Shaping a minibinder against a Nitrosotenuis Fido domain

The target is a Fido domain-containing protein from Nitrosotenuis: MQEIRYIDRQRIIDINKKIIRLWNARHTDRLESVNVGTDRIDGVLQIVVSAGNDLPFENMIIEKAAYLVGGLAWAQAFSGGNKRTAVLSCSLFLSQNGHRLNIPDDENPQLRQLLYDIQEERSEINRQIIEKIILYITKHISVV

The starting design is a 73-residue minibinder: RRRRRRRAAWLSMSISEKHQLALEYGSMTDEEYDAAFDAMTADMTPEEREEAEEDALEYLLDAVLRIIPDDRP

Computed backbone of the complex, before any changes:
């Protein structure tokens, strides 16, 4: 079985720090601070490790990617930039595993809406929304 | 003049191209970014380098904002 390269907690935190730094460079009157819920990130990463392990490799990485992006958006471990951090973390995970997520101009609102939708249920990650994210990624992924 | 040409080329980029730029930035450690920036600006004056850094940060922010333009916590 091919070996999966996982993104770790520190990389996700570093991505968020970069997003906040960029934001603060443009919004000096509304500075965001970096506030990190590391337990929430770890919870998402445990779900990603467990997801899709009985699927063929292509389907397995898509399942894991969907839980990574959906899980990070859902968990809201950061004070800001949660959705952007989730998307970049997902893209990096796919890139480390030989794939590229292509977000076309006319499908960007769809991805955005799915990430808002998954945040609506706070008690658990909504599997039905994850399934829609899986379909989105499947439609827009390519082999590198 | 280079700044103006860069902004014109930037405005013509698709969201997919901006997403790839944001991914490349996000994939770097701070050390890797600094080394790449230093290499790219090696023959610049301190004033030119400061302006180049401000332009790069603005460019990267816009790339990130275009992925999810209405990101609220």
């Amino acid at each position: 079985m091919q070996e999966i390269r996982y993104i770790d907690r520190q990389r996700i935190i570093d991505i968020n720090k970069k997003i906040i730094r960029l934001w603060n460079a443009r919004h000096t009157d509304r500075l965001e601070s970096v506030n990190v819920g590391t337990d929430r990130i770890d919870g998402v990463l445990q779900i990603v490790v467990s997801a899709g392990n009985d699927l063929p490799f292509e389907n397995m990485i898509i399942e894991k990617a969907a839980y990574l992006v959906g899980g990070l958006a859902w968990a809201q471990a950061f004070s800001g930039g949660n959705k952007r951090t989730a998307v970049l973390s997902c893209s990096l995970f796919l890139s480390q595993n030989g794939h590229r997520l292509n977000i076309p101009d006319d499908e960007n609102p769809q991805l955005r809406q799915l990430l808002y939708d998954i945040q609506e249920e706070r008690s658990e990650i909504n599997r039905q929304i994850i399934e829609k994210i899986i379909l989105y990624i499947t439609k827009h992924i390519s082999v590198v | 003049r280079r700044r103006r040409r860069r902004r014109a080329a930037w405005l013509s980029m698709s969201i997919s191209e901006k997403h790839q730029l944001a991914l490349e930035y996000g994939s770097m450690t701070d050390e890797e970014y600094d080394a790449a920036f230093d290499a790219m600006t090696a023959d610049m004056t301190p004033e030119e380098r400061e302006e180049a850094e401000e332009d790069a940060l603005e460019y990267l922010l816009d790339a990130v904002l275009r992925i999810i333009p209405d990101d609220r916590p």

Its second helix lies along target residues S91, L92 and I103, its fourth helix rests on target I19, L22 and L88, and its acidic tail meets target K83, R84 and R112. All structures and binding effects here are computed, not measured. Each mutant carries replacements in the binder and is compared with the working design, the best so far.

Problem: Binder I15 lies against target D105, and tail residue I68 against target K83, V87 and R112. What does I15L/I68F do?

Solution: It is predicted to destabilize the complex. The model finds no reliable placement, so contacts cannot explain why.

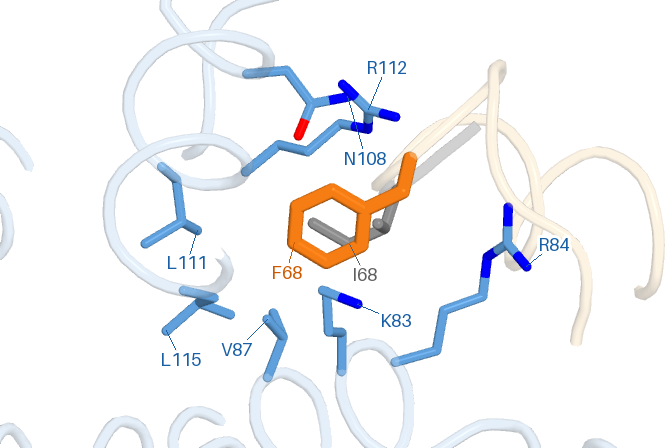
I68F near target K83, R84 and R112, with the old side chain gray, the new one orange and the target blue. These views use one predicted model apiece and draw its polar contacts as dashes; only those that persist from model to model count as bonds in the text.

Problem: Binder L11 has no lasting target contact, while L23 touches target S91 and L92. How does L11R/L23V fare?

Solution: It is far more likely to bind, by the model, and becomes the working design. V23 keeps both neighbors, binder H19 settles against target S91, and R11 makes no steady contact. The smaller valine may seat the helix better, though the replacements' effects are not separated.

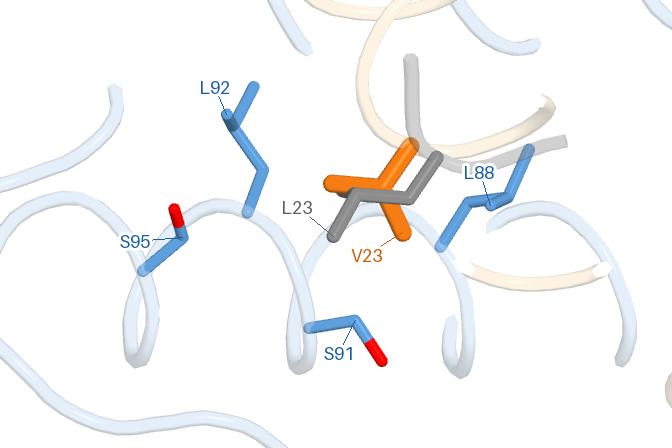
L23V beside target L88, S91, L92 and S95.

Problem: Binder H19 hydrogen-bonds to target S91 and touches I103; binder L60 rests on target L22. What follows from H19L/L60Y?

Solution: The complex is predicted to be strongly destabilized. Y60 still meets target L22, but leucine cannot make the S91 hydrogen bond, a plausible part of the cost.

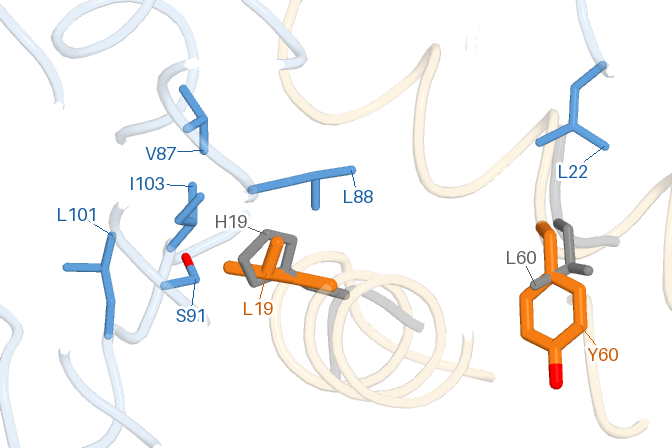
H19L and L60Y with target L22, S91 and I103.

Problem: Binder S27 touches target L92, and backbone hydrogen bonds link it to target R11 and binder P69 to target R112. What about S27E/P69D?

Solution: Binding becomes much less likely, by the model. E27 gains a hydrogen bond to target S95, but both backbone links disappear. Losing proline's stiffness may loosen the tail.

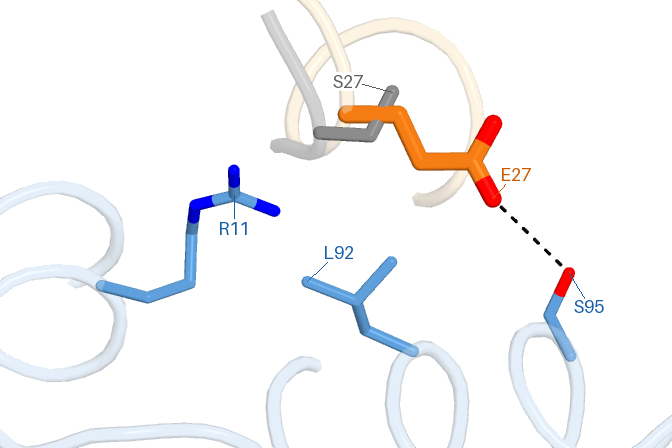
S27E among target R11, L92 and S95.

Problem: Binder I15 contacts target I103 and D105, near the bond from binder H19 to target S91. How does I15L/H19N compare?

Solution: The model makes it less likely to bind. L15 keeps only its backbone bond to target D105, and N19 loses target S91. Asparagine is polar but perhaps too short.

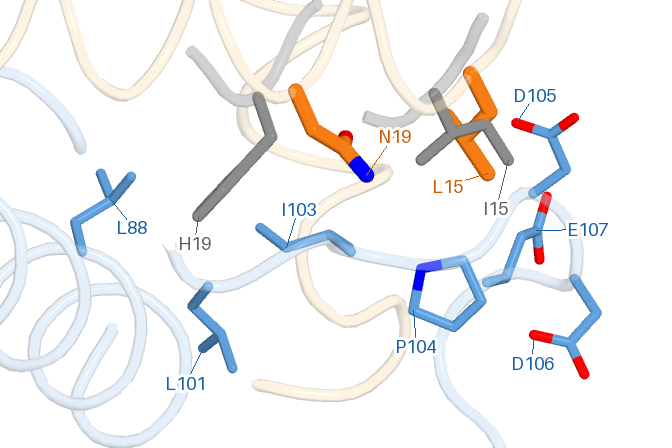
H19N and I15L near target L101, I103 and D105.

Problem: Binder Y25 lies on target K18 and hydrogen-bonds to R21; binder L65 touches target W23. What happens with Y25Q/L65K?

Solution: A large destabilization is predicted. Q25 only grazes target K18, and K65 leaves target W23. Both flexible polar side chains probably bury less surface than their predecessors.

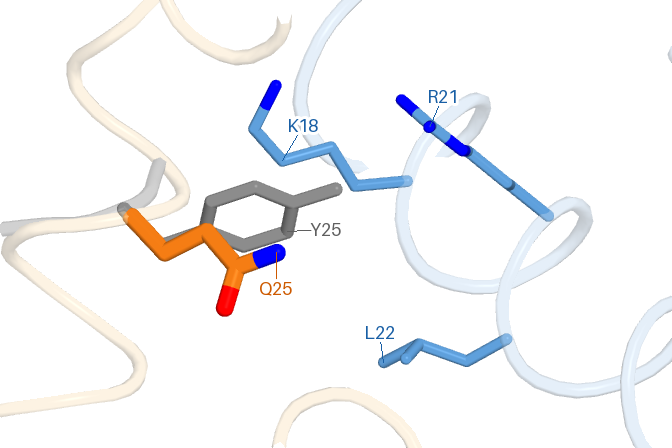
Y25Q beside target K18, R21 and L22.

Problem: Binder V23 sits on target S91 and L92, and Y25 on target K18. Where does V23H/Y25E lead?

Solution: It is far less likely to bind, by the model, with no dependable pose. Histidine may crowd valine's site, and glutamate lacks tyrosine's flat face, but both explanations are conjecture.

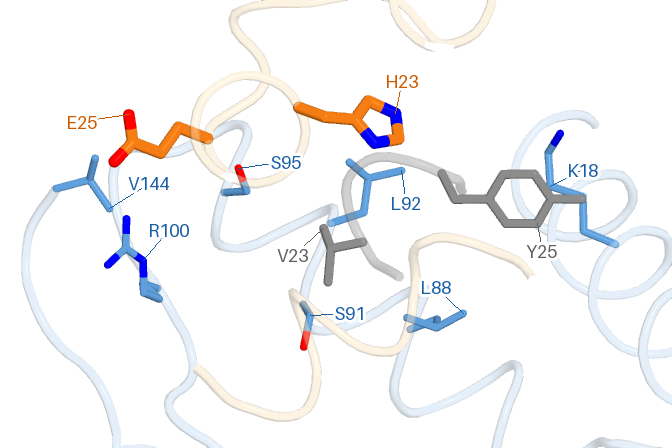
Y25E and V23H overlaid on the earlier pose, near target K18, S91 and L92.

Problem: Binder H19 bonds to target S91, and the backbone of M28 to target K18. What does H19M/M28E bring?

Solution: It is predicted to destabilize the complex greatly, and its position is uncertain. Methionine cannot reproduce histidine's hydrogen bonding, though M28E may also contribute.

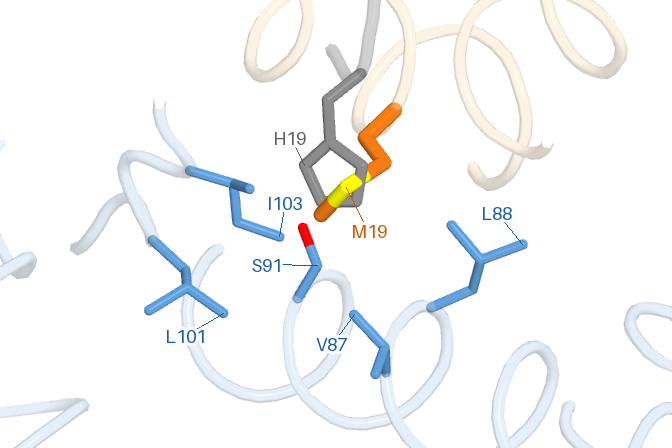
H19M among target V87, S91 and I103.

Problem: Binder H19 and V23 both touch target S91, with V23 also on L92. How does H19L/V23I do?

Solution: Predicted stability falls. I23 retains valine's contacts, but L19 loses target S91, and binder Q20 loses its hydrogen bond to the target L101 backbone. Histidine may help position this whole stretch.

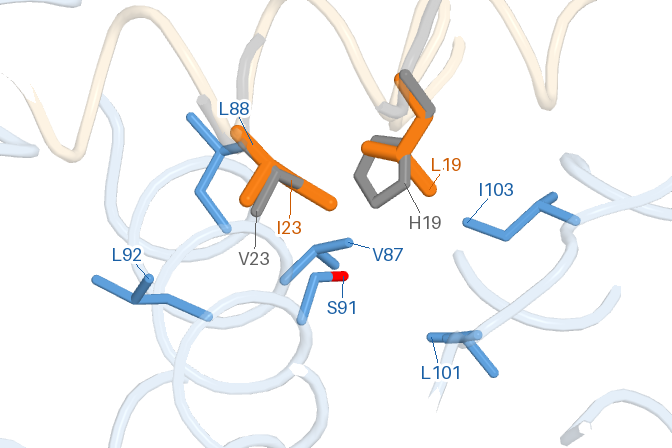
H19L and V23I facing target S91, L92 and I103.

Problem: Binder S16 merely brushes the target around N102, while the M28 backbone bonds to target K18. What results from S16W/M28T?

Solution: The mutant is much less likely to bind, by the model. Yet W16 lies on target R100 and hydrogen-bonds to N102, and T28 keeps the backbone bond. These contacts do not explain the drop.

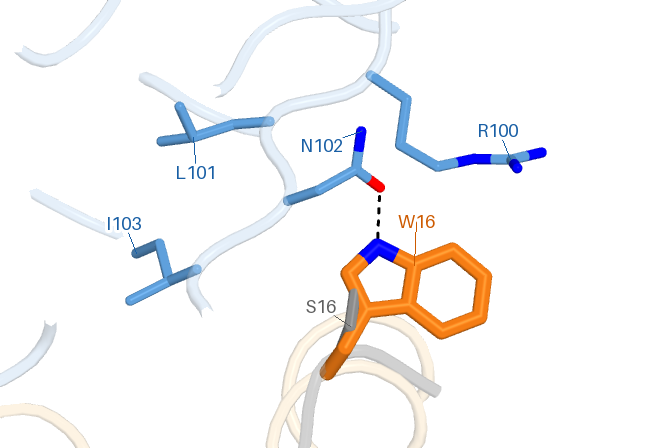
W16, from the replacement S16W, beside target R100 and N102.

Problem: Binder D30 forms salt bridges with target K18 and R21, and L60 covers target L22. What is the effect of D30S/L60M?

Solution: The prediction is a sharp destabilization, without a trustworthy pose. Uncharged serine cannot form salt bridges, a likely cost, although methionine's share is unknown.

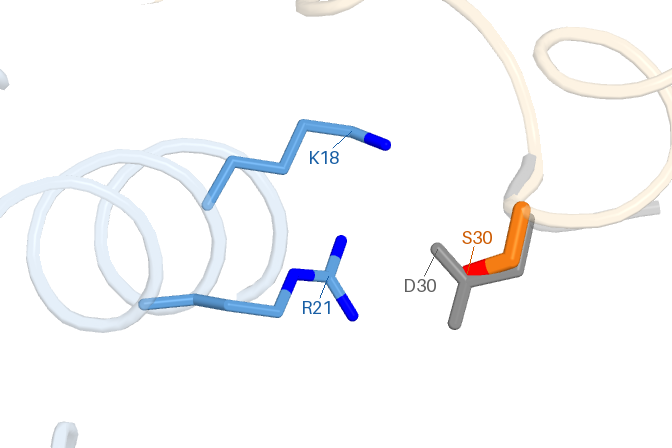
D30S overlaid on the earlier pose, with target K18 and R21.

Problem: Binder Q20 touches target R100 and bonds to the L101 backbone; binder L65 meets target W23. How does Q20E/L65A turn out?

Solution: Binding is less likely, by the model. E20 gains a salt bridge to target R100 but loses the backbone bond, and A65 falls short of target W23. The new charge pair apparently cannot repay those losses.

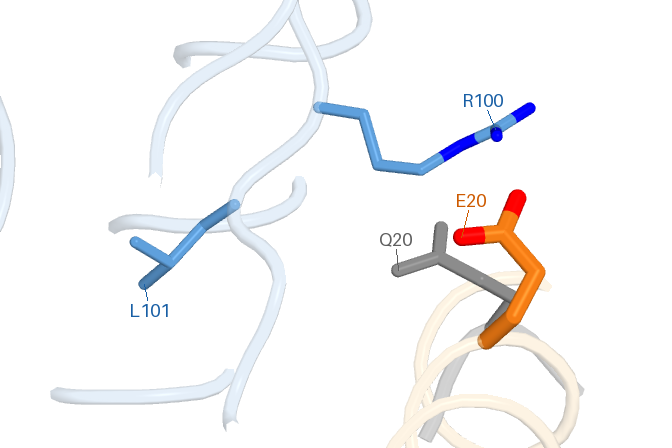
Q20E next to target R100 and L101.

Problem: Binder I68 nestles among target K83, R84, V87 and R112, and D71 pairs with target K83. What does I68L/D71E change?

Solution: It is predicted to destabilize the complex. L68 loses target V87, and E71 loses the salt bridge. Shape and length seem to matter even when chemistry is conserved.

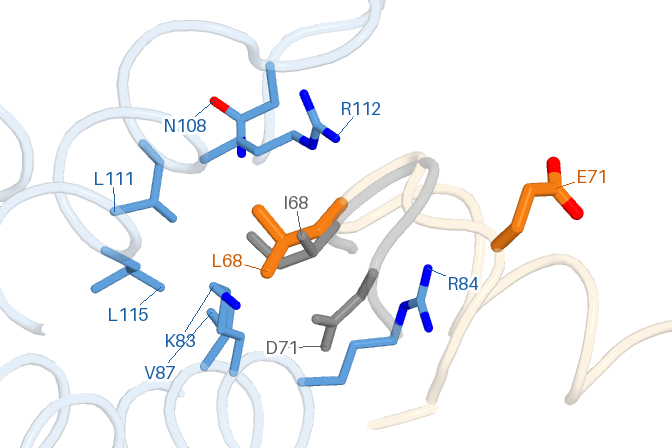
I68L and D71E around target K83, R84, V87 and R112.

Problem: Binder P69 has a backbone bond to target R112, and D71 a salt bridge to target K83. What comes of P69V/D71E?

Solution: The model rates binding far less likely and cannot place the binder reliably. As with P69D, removing proline may leave the tail too mobile, but D71E is also suspect.

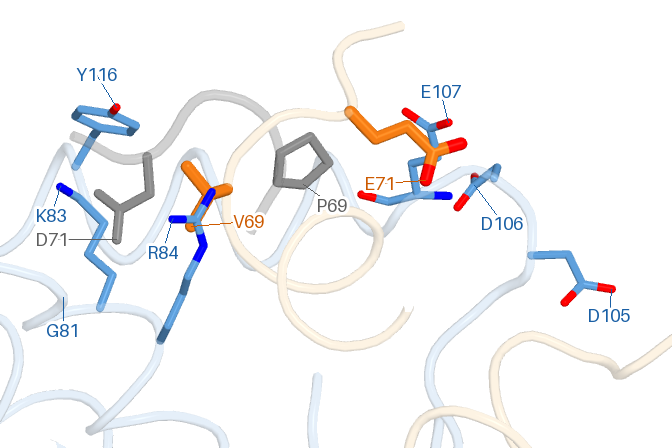
D71E and P69V overlaid on the earlier pose, near target K83, R84 and Y116.

Problem: Binder V23 touches target S91 and L92, and I67 touches target R84, V87 and L88. How does V23L/I67L perform?

Solution: The complex is predicted to be less stable. L23 keeps only target S91, L67 only target L88, and binder H19 loses its S91 bond. This fits the idea that leucine at 23 hinders the helix from seating.

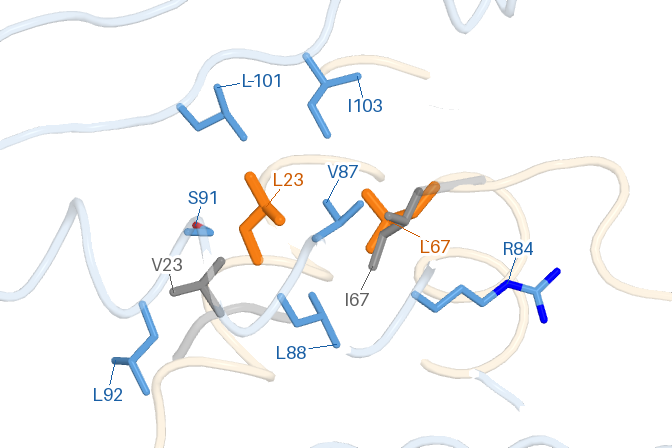
I67L and V23L along target V87, L88, S91 and L92.

Problem: Binder L60 rests on target L22, and V64 on target I19. What about L60V/V64I?

Solution: Predicted stability is essentially unchanged, so the working design stays. Both contacts survive, and I64 also reaches target R84. This patch seems tolerant of modest changes in hydrophobic size.

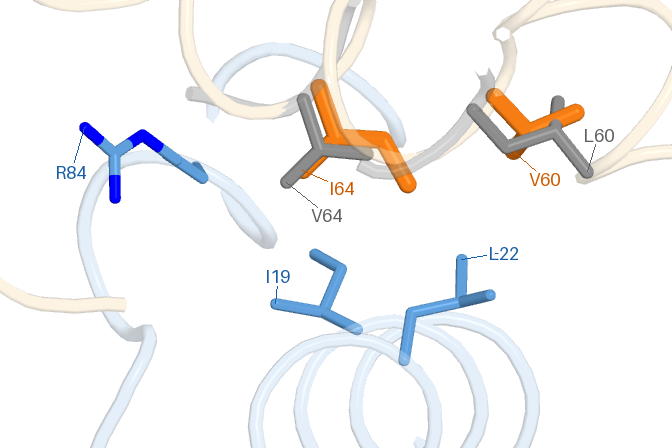
V64I and L60V against target I19, L22 and R84.

Problem: Binder G26 lies only loosely near target R11, I15, K18 and L92, while L60 touches target L22. What does G26A/L60F do?

Solution: It is predicted to stabilize the complex and becomes the working design. A26 contacts target I15 and L88, with a backbone bond to target R11, and F60 stays on target L22. Alanine plausibly fills a gap and steadies the helix, though phenylalanine may share the credit.

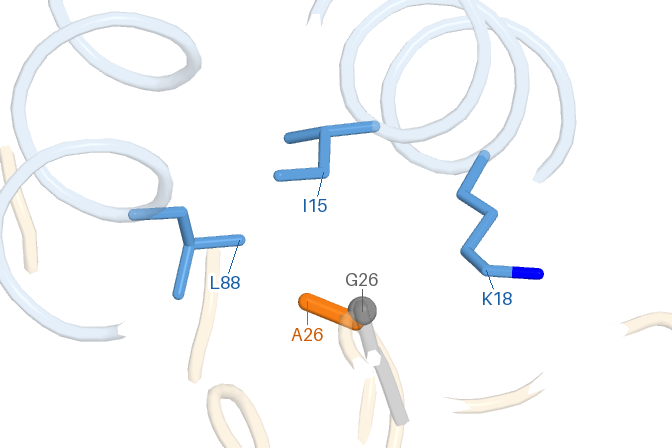
G26A among target I15, K18 and L88.

Problem: Binder H19 bonds to target S91, and I68 lies against target K83, R84 and R112. How does H19F/I68F fare?

Solution: It is much less likely to bind, by the model. F19 spreads onto target V87 and L88, and F68 reaches target L111 and L115. However, the S91 hydrogen bond vanishes, as do backbone bonds from binder P69 and D70. The rings may displace polar contacts worth more than the added packing.

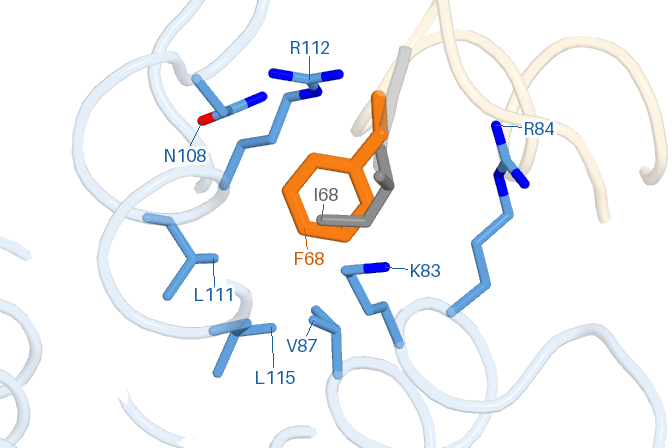
I68F among target K83, R84, V87, L111, R112 and L115.

The best design carries L11R/L23V/G26A/L60F and is far more likely to bind than the start, by the model, with a confidently predicted interface: RRRRRRRAAWRSMSISEKHQLAVEYASMTDEEYDAAFDAMTADMTPEEREEAEEDALEYFLDAVLRIIPDDRP

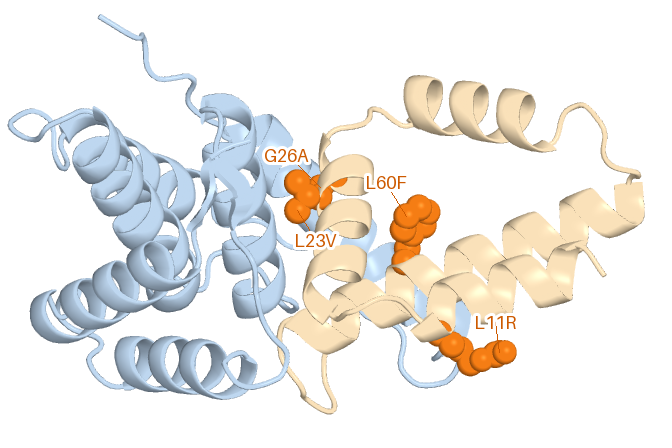
The final complex, with the target pale blue, the binder pale orange and side chains that differ from the start as orange spheres.

Since replacements came in pairs, preferences at single positions remain inferences. On the binder's second helix, the predictions favor histidine at 19 for target S91, glutamine at 20 for the target L101 backbone, and compact valine and alanine at 23 and 26 against target L92, I15 and L88. They also favor binder Y25 and an acidic D30 beside target K18 and R21.

On the fourth helix, they favor hydrophobic side chains at 60, 64 and 65 for target L22, I19 and W23. Isoleucines at 67 and 68, followed by P69 and D71, suit the target surface around R84 and R112. The predictions argue against replacing binder H19, enlarging position 23, removing the tail's proline, or adding bulk and charge at the expense of existing hydrogen bonds.